The starting design is a nanobody that sits against a mostly helical face of a Peptidase M14 domain-containing protein from Verrucomicrobiota, touching it mainly through its second and third binding loops (CDR2 and CDR3), with a smaller contribution from CDR1. The M14 family is best known for zinc-dependent carboxypeptidases. Every structure and every binding outcome described here was computed by a structure prediction model; none was measured in the laboratory.

Target sequence: MIQPSELAQQISHSAEVIGYSISELSGDATLPILALRKEANPSSASPFRLYLSAGIHGDEPAGPLALLQLLSDASLPSDIDIVICPLINPSGFIAKTRENNKGHDLNRDFRHPKNPETTAVQQFLSNQAPFDLSICLHEDWESHGFYLYSLAPDADQSVPRKILEAVSIVGPIDLSTEIDGSPAESGLIQRQVDQEIKEREDWPEAFYLYSKSPHAHFTTESPSSTPIEQRIKMQTVAVLQAIDLVRSKREQAPT

Starting nanobody: EVQLQASGGGFVQPGGSLRLSCAASGATSDNHVEGWFRQAPGKEREFVSAIVVLSRPLHYYADSVKGRFTISRDNSKNTVYLQMNSLRAEDTATYYCAWSRTDYDLDEYDYWGQGTQVTVSS

Co-folded model of the target and the binder:
Amino acid sequence: MIQPSELAQQISHSAEVIGYSISELSGDATLPILALRKEANPSSASPFRLYLSAGIHGDEPAGPLALLQLLSDASLPSDIDIVICPLINPSGFIAKTRENNKGHDLNRDFRHPKNPETTAVQQFLSNQAPFDLSICLHEDWESHGFYLYSLAPDADQSVPRKILEAVSIVGPIDLSTEIDGSPAESGLIQRQVDQEIKEREDWPEAFYLYSKSPHAHFTTESPSSTPIEQRIKMQTVAVLQAIDLVRSKREQAPT
Amino acid sequence: EVQLQASGGGFVQPGGSLRLSCAASGATSDNHVEGWFRQAPGKEREFVSAIVVLSRPLHYYADSVKGRFTISRDNSKNTVYLQMNSLRAEDTATYYCAWSRTDYDLDEYDYWGQGTQVTVSS
Repeated sequence: MIQPSELAQQISHSAEVIGYSISELSGDATLPILALRKEANPSSASPFRLYLSAGIHGDEPAGPLALLQLLSDASLPSDIDIVICPLINPSGFIAKTRENNKGHDLNRDFRHPKNPETTAVQQFLSNQAPFDLSICLHEDWESHGFYLYSLAPDADQSVPRKILEAVSIVGPIDLSTEIDGSPAESGLIQRQVDQEIKEREDWPEAFYLYSKSPHAHFTTESPSSTPIEQRIKMQTVAVLQAIDLVRSKREQAPT
Repeated sequence: EVQLQASGGGFVQPGGSLRLSCAASGATSDNHVEGWFRQAPGKEREFVSAIVVLSRPLHYYADSVKGRFTISRDNSKNTVYLQMNSLRAEDTATYYCAWSRTDYDLDEYDYWGQGTQVTVSS
């Protein structure tokens, strides 16, 4: 099992080679939490702004590894602004646990953060301009196929359905009509969360991101039962497809 | 149903080049996989190359052809190409193009074209 400091070193090296600036958000070098930033090249007055995160649950390694692969391959577009938090839960990653080393689910702690990890990440995010697209990379131990949560201000399902169609080339889609207690259709869980955001105290990262940037948000869920290399491929295809489709939709929007 | 038409085979001297084409027609999806396989007399069919047709394509190559062969696609013509450079006698085979919905098993494809013969000899 790769250690978080070794993974962080590999991520830092790959990111620096292609021009990212890097911040360590934690003070503990054995449990590093990195934030990566890259500005659009060529520069733009109003660039498309992307946020990617992974590893908020320590037993979901495909997300952090997919982000490393995207950086190593230089696959993300160079003409957009990009912010990445590739491993939010390093202690959980060591232990192969959903929770951090205090037994807390960090993906319930983004409204009023009480953990060092979520406090550091949210404080960092509060200083960033709103995102046009945010994607949180997750996995599901109980599913045998990929699925996608979509939070968007409109009800347009064409983008998330095309993301799932692309993923279906490289991995199985969860075709269940109910996934994780929610109605689902061909791997898509479309959510309207405005009321839930107001009422819940235990926010996932997605609620914070949507409240900050009420634009396109996806949470990807790769099936932990498939080989790790296939999970990484499903995640990278989903990320790249989401970027292309959301950018294209915004370019066609009325001015 | 997908129909595939391979072409571009022929005779060539060692060190020469050929470009194979595979035109696809019928009910193809926007995203899919197209591949090339080859079979020499007395041998089993072997994988050569594949392209995963996405907005950002993925490319696969057998070790025996890496650096010499390049797979590409013209989306407007719905045609996949295999550029074969630095050809060797052992590249002599019937080349088949194939189509699949997924890349799960690069040795297993849903639809196959008729072959085109490539012969490399002095």

Residues are numbered sequentially along each chain, not by an antibody scheme. In the starting model, the binder's N31 in CDR1 rested on the target's I169. In CDR2, L54 lay against A166 and V237, S55 hydrogen-bonded to Q241 and D244, R56 formed a salt bridge with D244, and L58 leaned on K233. The framework residue Y60 hydrogen-bonded to K233. In CDR3, D103 made a salt bridge with K233 and a backbone pairing with I169, while Y104 covered V170, G171 and P172 and hydrogen-bonded to the backbone of S168 and G171.

The first mutant carried V52L, in CDR2. It scored above the starting design and became the current lead. V52 had made only marginal contact with the target's I169, whereas L52 settled firmly against it, and the binder's V33 and L54 also came to touch I169. The likely reason is size: leucine offers more nonpolar surface to a nonpolar neighbor.

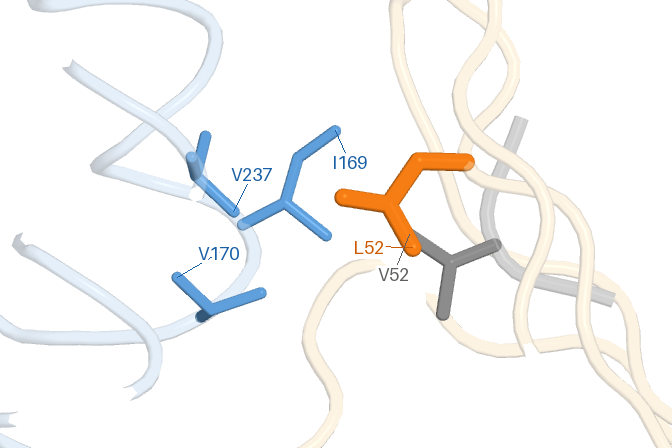
V52L in close-up, with the old side chain in gray, the new one in orange and the target's I169, V170 and V237 in blue. In every panel, a dashed line is a polar contact in that particular model; the text goes by what most predictions agree on, which may be fewer bonds.

The mutant L58D, R101A, Y104T was a far poorer predicted binder than the current lead, which stayed in place. The model offered no trustworthy placement for it, so only the lost contacts can be read. L58 had sat on V237 and L240, R101 had only grazed I169, and Y104 had covered I169, V170, G171, P172 and Q230. A charged aspartate facing V237 and L240 probably hurt, but the three mutations were not separated.

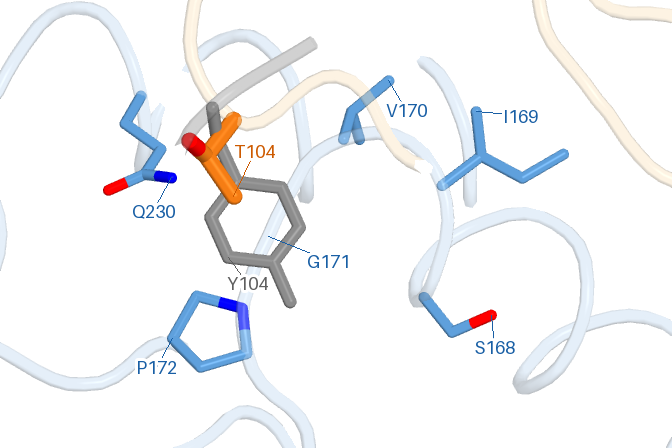
Y104T in close-up, with the target's S168, I169, V170, G171, P172 and Q230.

R56Y and L58I, both in CDR2, came together in a mutant whose predicted binding was improved, and it became the current lead. R56 had held D244 through a salt bridge. Y56 gave that up but lay against both L240 and D244, keeping its backbone hydrogen bond to Q241. I58 touched V237 and L240 just as L58 had. The aromatic ring may have repaid the lost charge pairing by covering L240, though the pair was not tested apart.

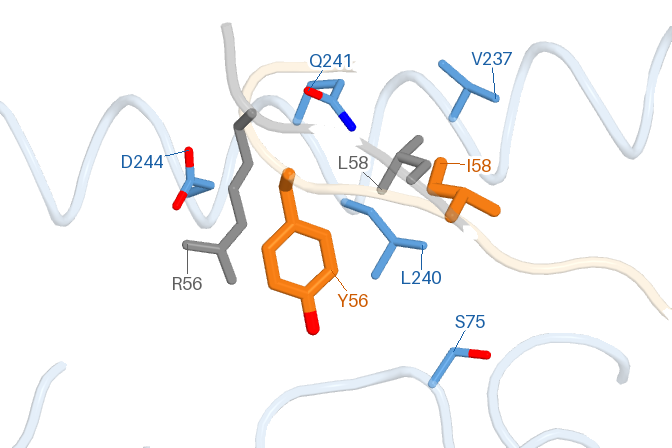
R56Y and L58I in close-up, with the target's S75, V237, L240, Q241 and D244.

With L52Y in CDR2 and D103G in CDR3, the mutant scored below the current lead and was not carried forward. Y52 kept the contacts with I169 and V170 and added a hydrogen bond to K233. G103 retained the backbone pairing with I169 but had no side chain to continue D103's salt bridge with K233. That lost charge pairing may have outweighed the new hydrogen bond; the two mutations cannot be judged separately.

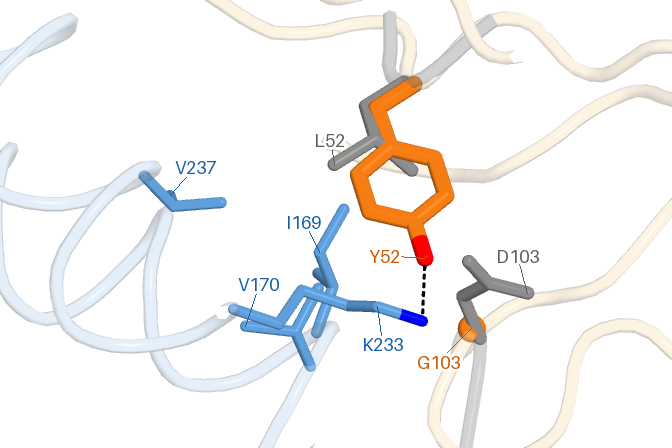
L52Y and D103G in close-up, with the target's I169, V170, K233 and V237.

L54Y, a single mutation in CDR2, made the mutant far less likely to bind, by the model, and the current lead stood. L54 had nestled against A166, I169 and Q241; with tyrosine there, no reliable placement emerged. Since nothing else changed, the loss belongs to this substitution. A plausible reason is that tyrosine is too bulky for the space leucine filled.

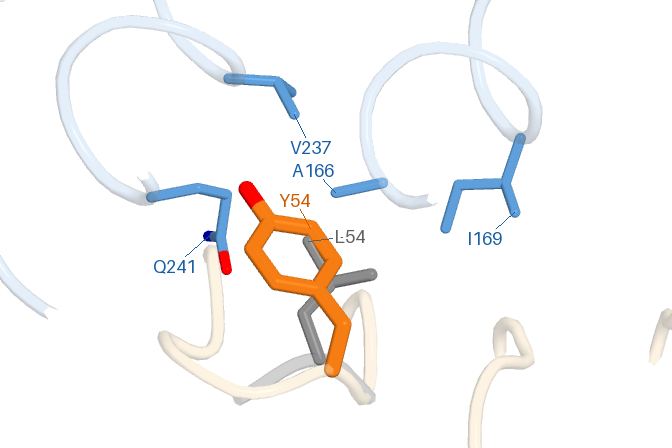
L54Y laid onto the earlier design's pose, with the target's A166, I169, V237 and Q241.

The mutant L52M, L54M, D103Q was a poorer predicted binder, so the current lead was kept. M52 exchanged the contact with I169 for one with K233 while holding V170. M54 kept its predecessor's neighbors and added V237. Q103 preserved the backbone pairing with I169 but, being uncharged, could not maintain the salt bridge with K233. That is one likely cost among three untested separately.

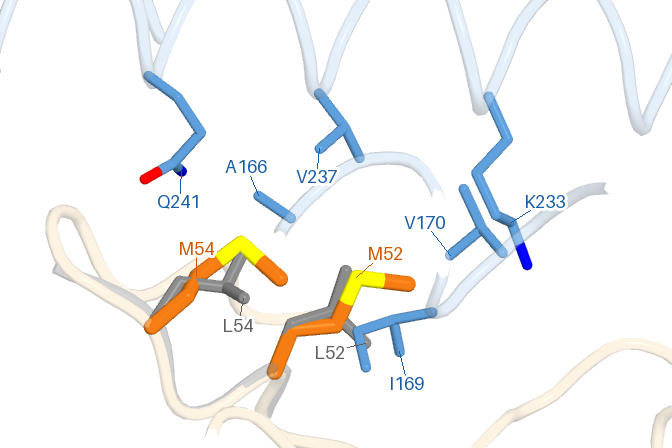
L52M and L54M in close-up, with the target's A166, I169, V170, K233, V237 and Q241.

H32L, L52I and R101W, spread over the three loops, were combined in a mutant with greatly reduced predicted binding; the current lead was unchanged. No dependable placement was found. H32 and R101 had each made only slight contact with I169, while L52 had rested on I169 and V170. The contacts do not show which mutation did the damage, or why so mild a change as leucine to isoleucine should take part in it.

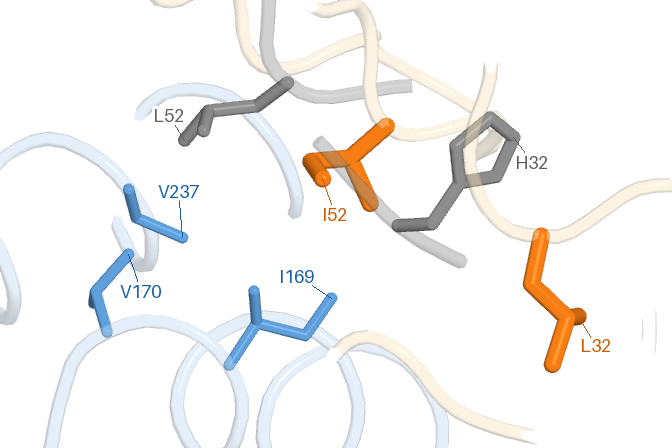
H32L and L52I in close-up, with the target's I169, V170 and V237.

Y104L, alone in CDR3, left predicted binding essentially unchanged, and the current lead was retained. This is puzzling on the contacts: Y104 had hydrogen-bonded to the backbone of S168 and G171 and covered I169, V170 and G171, yet L104 held no lasting contact with the target. The model's contacts do not explain why the score held.

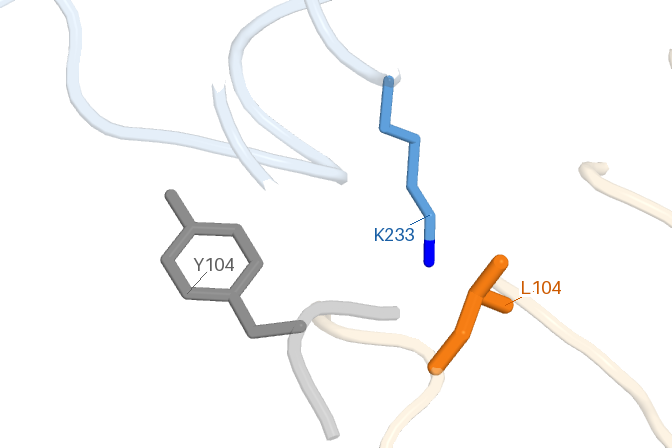
Y104L, with the old binder laid onto the new pose and the target's K233 shown.

The mutant S55I, L106E, E108D scored above the current lead and replaced it. In CDR2, S55 had hydrogen-bonded to D244; I55 instead lay against K162. The two CDR3 positions, 106 and 108, had no lasting target contact before or after. Isoleucine's larger nonpolar surface, resting on the carbon chain of the lysine, may account for the gain, but the CDR3 mutations were never tested without it.

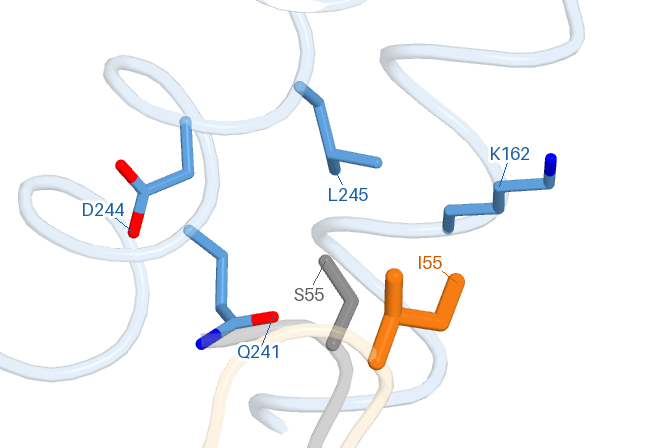
S55I in close-up, with the target's K162, Q241, D244 and L245.

D30E in CDR1 and D103F in CDR3 gave a mutant that scored level with the current lead, which was kept. Position 30 did not touch the target with either residue. F103 lost the salt bridge with K233 but covered both K233 and V170, added a backbone hydrogen bond to K233 and kept the backbone pairing with I169. The ring's broad contact may have roughly offset the missing charge.

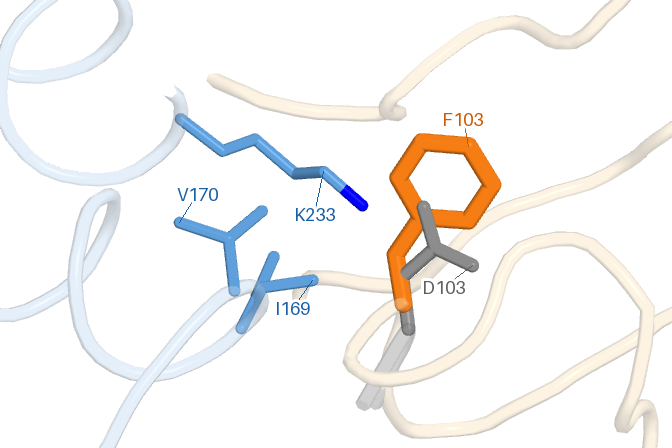
D103F in close-up, with the target's I169, V170 and K233.

L54F, Y56V and D103V together produced a far poorer predicted binder, and the current lead remained. F54 still touched A166 and Q241 and reached K162 and E165 as well. V56 lost the contact with L245 and, lacking a hydroxyl, the hydrogen bond to S248. V103 kept its backbone pairing with I169 but not the salt bridge with K233. Those polar losses probably contributed, in shares that remain unknown.

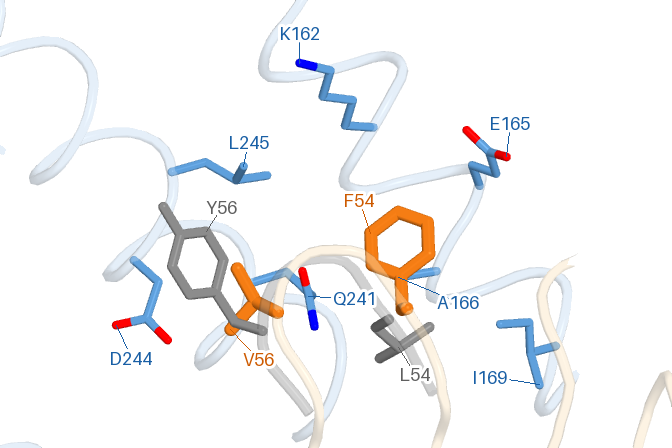
L54F and Y56V in close-up, with the target's K162, E165, A166, I169, Q241, D244 and L245.

The mutant N31V, Y104L was far less likely to bind, by the model, and the current lead stood. N31 had rested on I169, and Y104 had its usual contacts with S168 through G171; neither replacement could be placed reliably. Because Y104L alone had been neutral in an earlier lead, suspicion falls on N31V or on the combination, but the contacts give no firm reason.

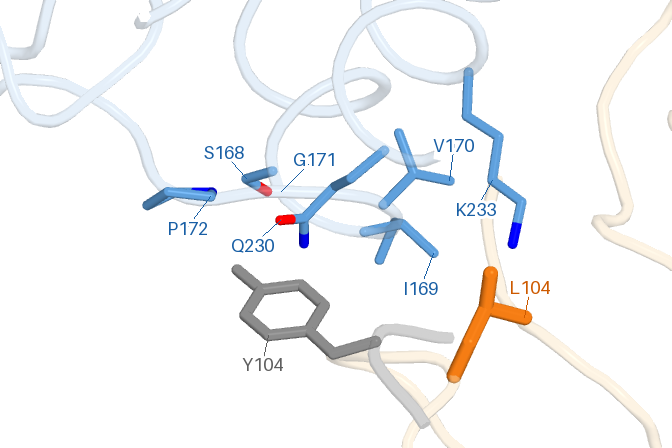
Y104L in close-up, with the target's S168, I169, V170, G171, P172, Q230 and K233.

D103F returned with D107N, also in CDR3, and predicted binding was again about the same as the current lead's, which was retained. Position 107 had no lasting target contact with either residue. F103 once more traded the salt bridge for contact with V170 and K233, while L52 lost its touch on V170. The repeat fits the idea that an aromatic ring can stand in for the charge here.

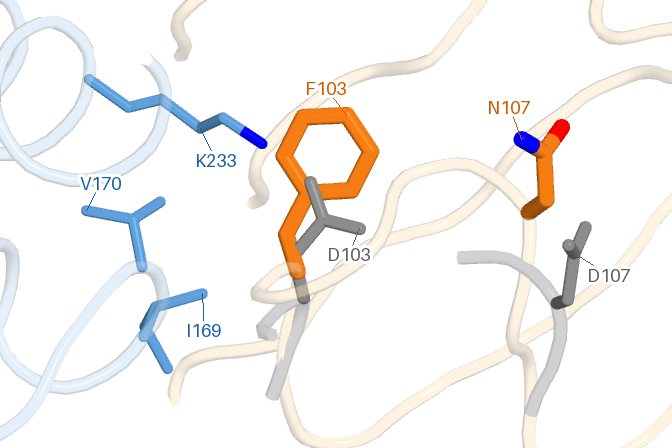
D103F and D107N in close-up, with the target's I169, V170 and K233.

L52V and Y104F formed a mutant that scored below the current lead and was set aside. V52 touched I169 rather than V170. F104 kept its contacts with I169, V170 and G171 and gained P172, but without a hydroxyl it lost the hydrogen bonds to the backbone of S168 and G171. I55 also came away from K162. The smaller side chain at 52 may be part of the cause, though the two mutations were not separated.

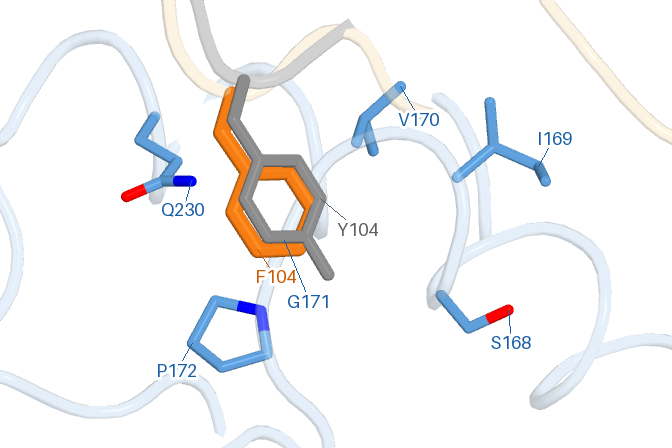
Y104F in close-up, with the target's S168, I169, V170, G171, P172 and Q230.

The overall best was therefore the mutant that introduced S55I, L106E and E108D, which also carried V52L, R56Y and L58I. Its predicted binding was far better than the starting design's, and the model placed it with confidence.

Final nanobody: EVQLQASGGGFVQPGGSLRLSCAASGATSDNHVEGWFRQAPGKEREFVSAILVLIYPIHYYADSVKGRFTISRDNSKNTVYLQMNSLRAEDTATYYCAWSRTDYDEDDYDYWGQGTQVTVSS

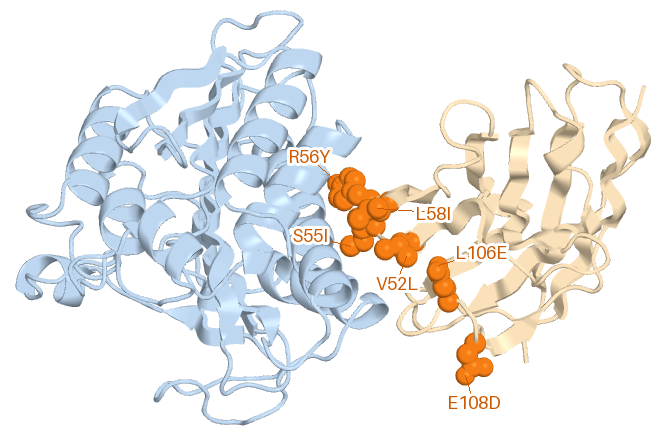
The whole final complex, with the target in pale blue, the binder in pale orange and the side chains that differ from the start as orange spheres.

For this target, the predictions favor a nonpolar CDR2 set against the helices. Leucine is the best-supported choice at 52: it beat valine directly, and mutants with tyrosine, methionine, isoleucine or valine there all fell short, though always alongside other mutations. Leucine at 54 has the clearest support, since tyrosine alone was ruinous; phenylalanine and methionine appeared only in poorer combinations. Isoleucine at 55, beside K162, and tyrosine at 56, near D244, L245 and S248, came in with gains but were not isolated. Position 58 should stay nonpolar to suit V237 and L240, and aspartate there is best avoided.

In CDR3, position 103 faces K233 and seems to want either a negative charge or a broad aromatic ring; glycine, glutamine and valine appeared only in poorer mutants. Tyrosine at 104 is a sensible default rather than a proven need, because leucine alone was neutral. N31 is prudent to keep against I169, though its value was never tested alone.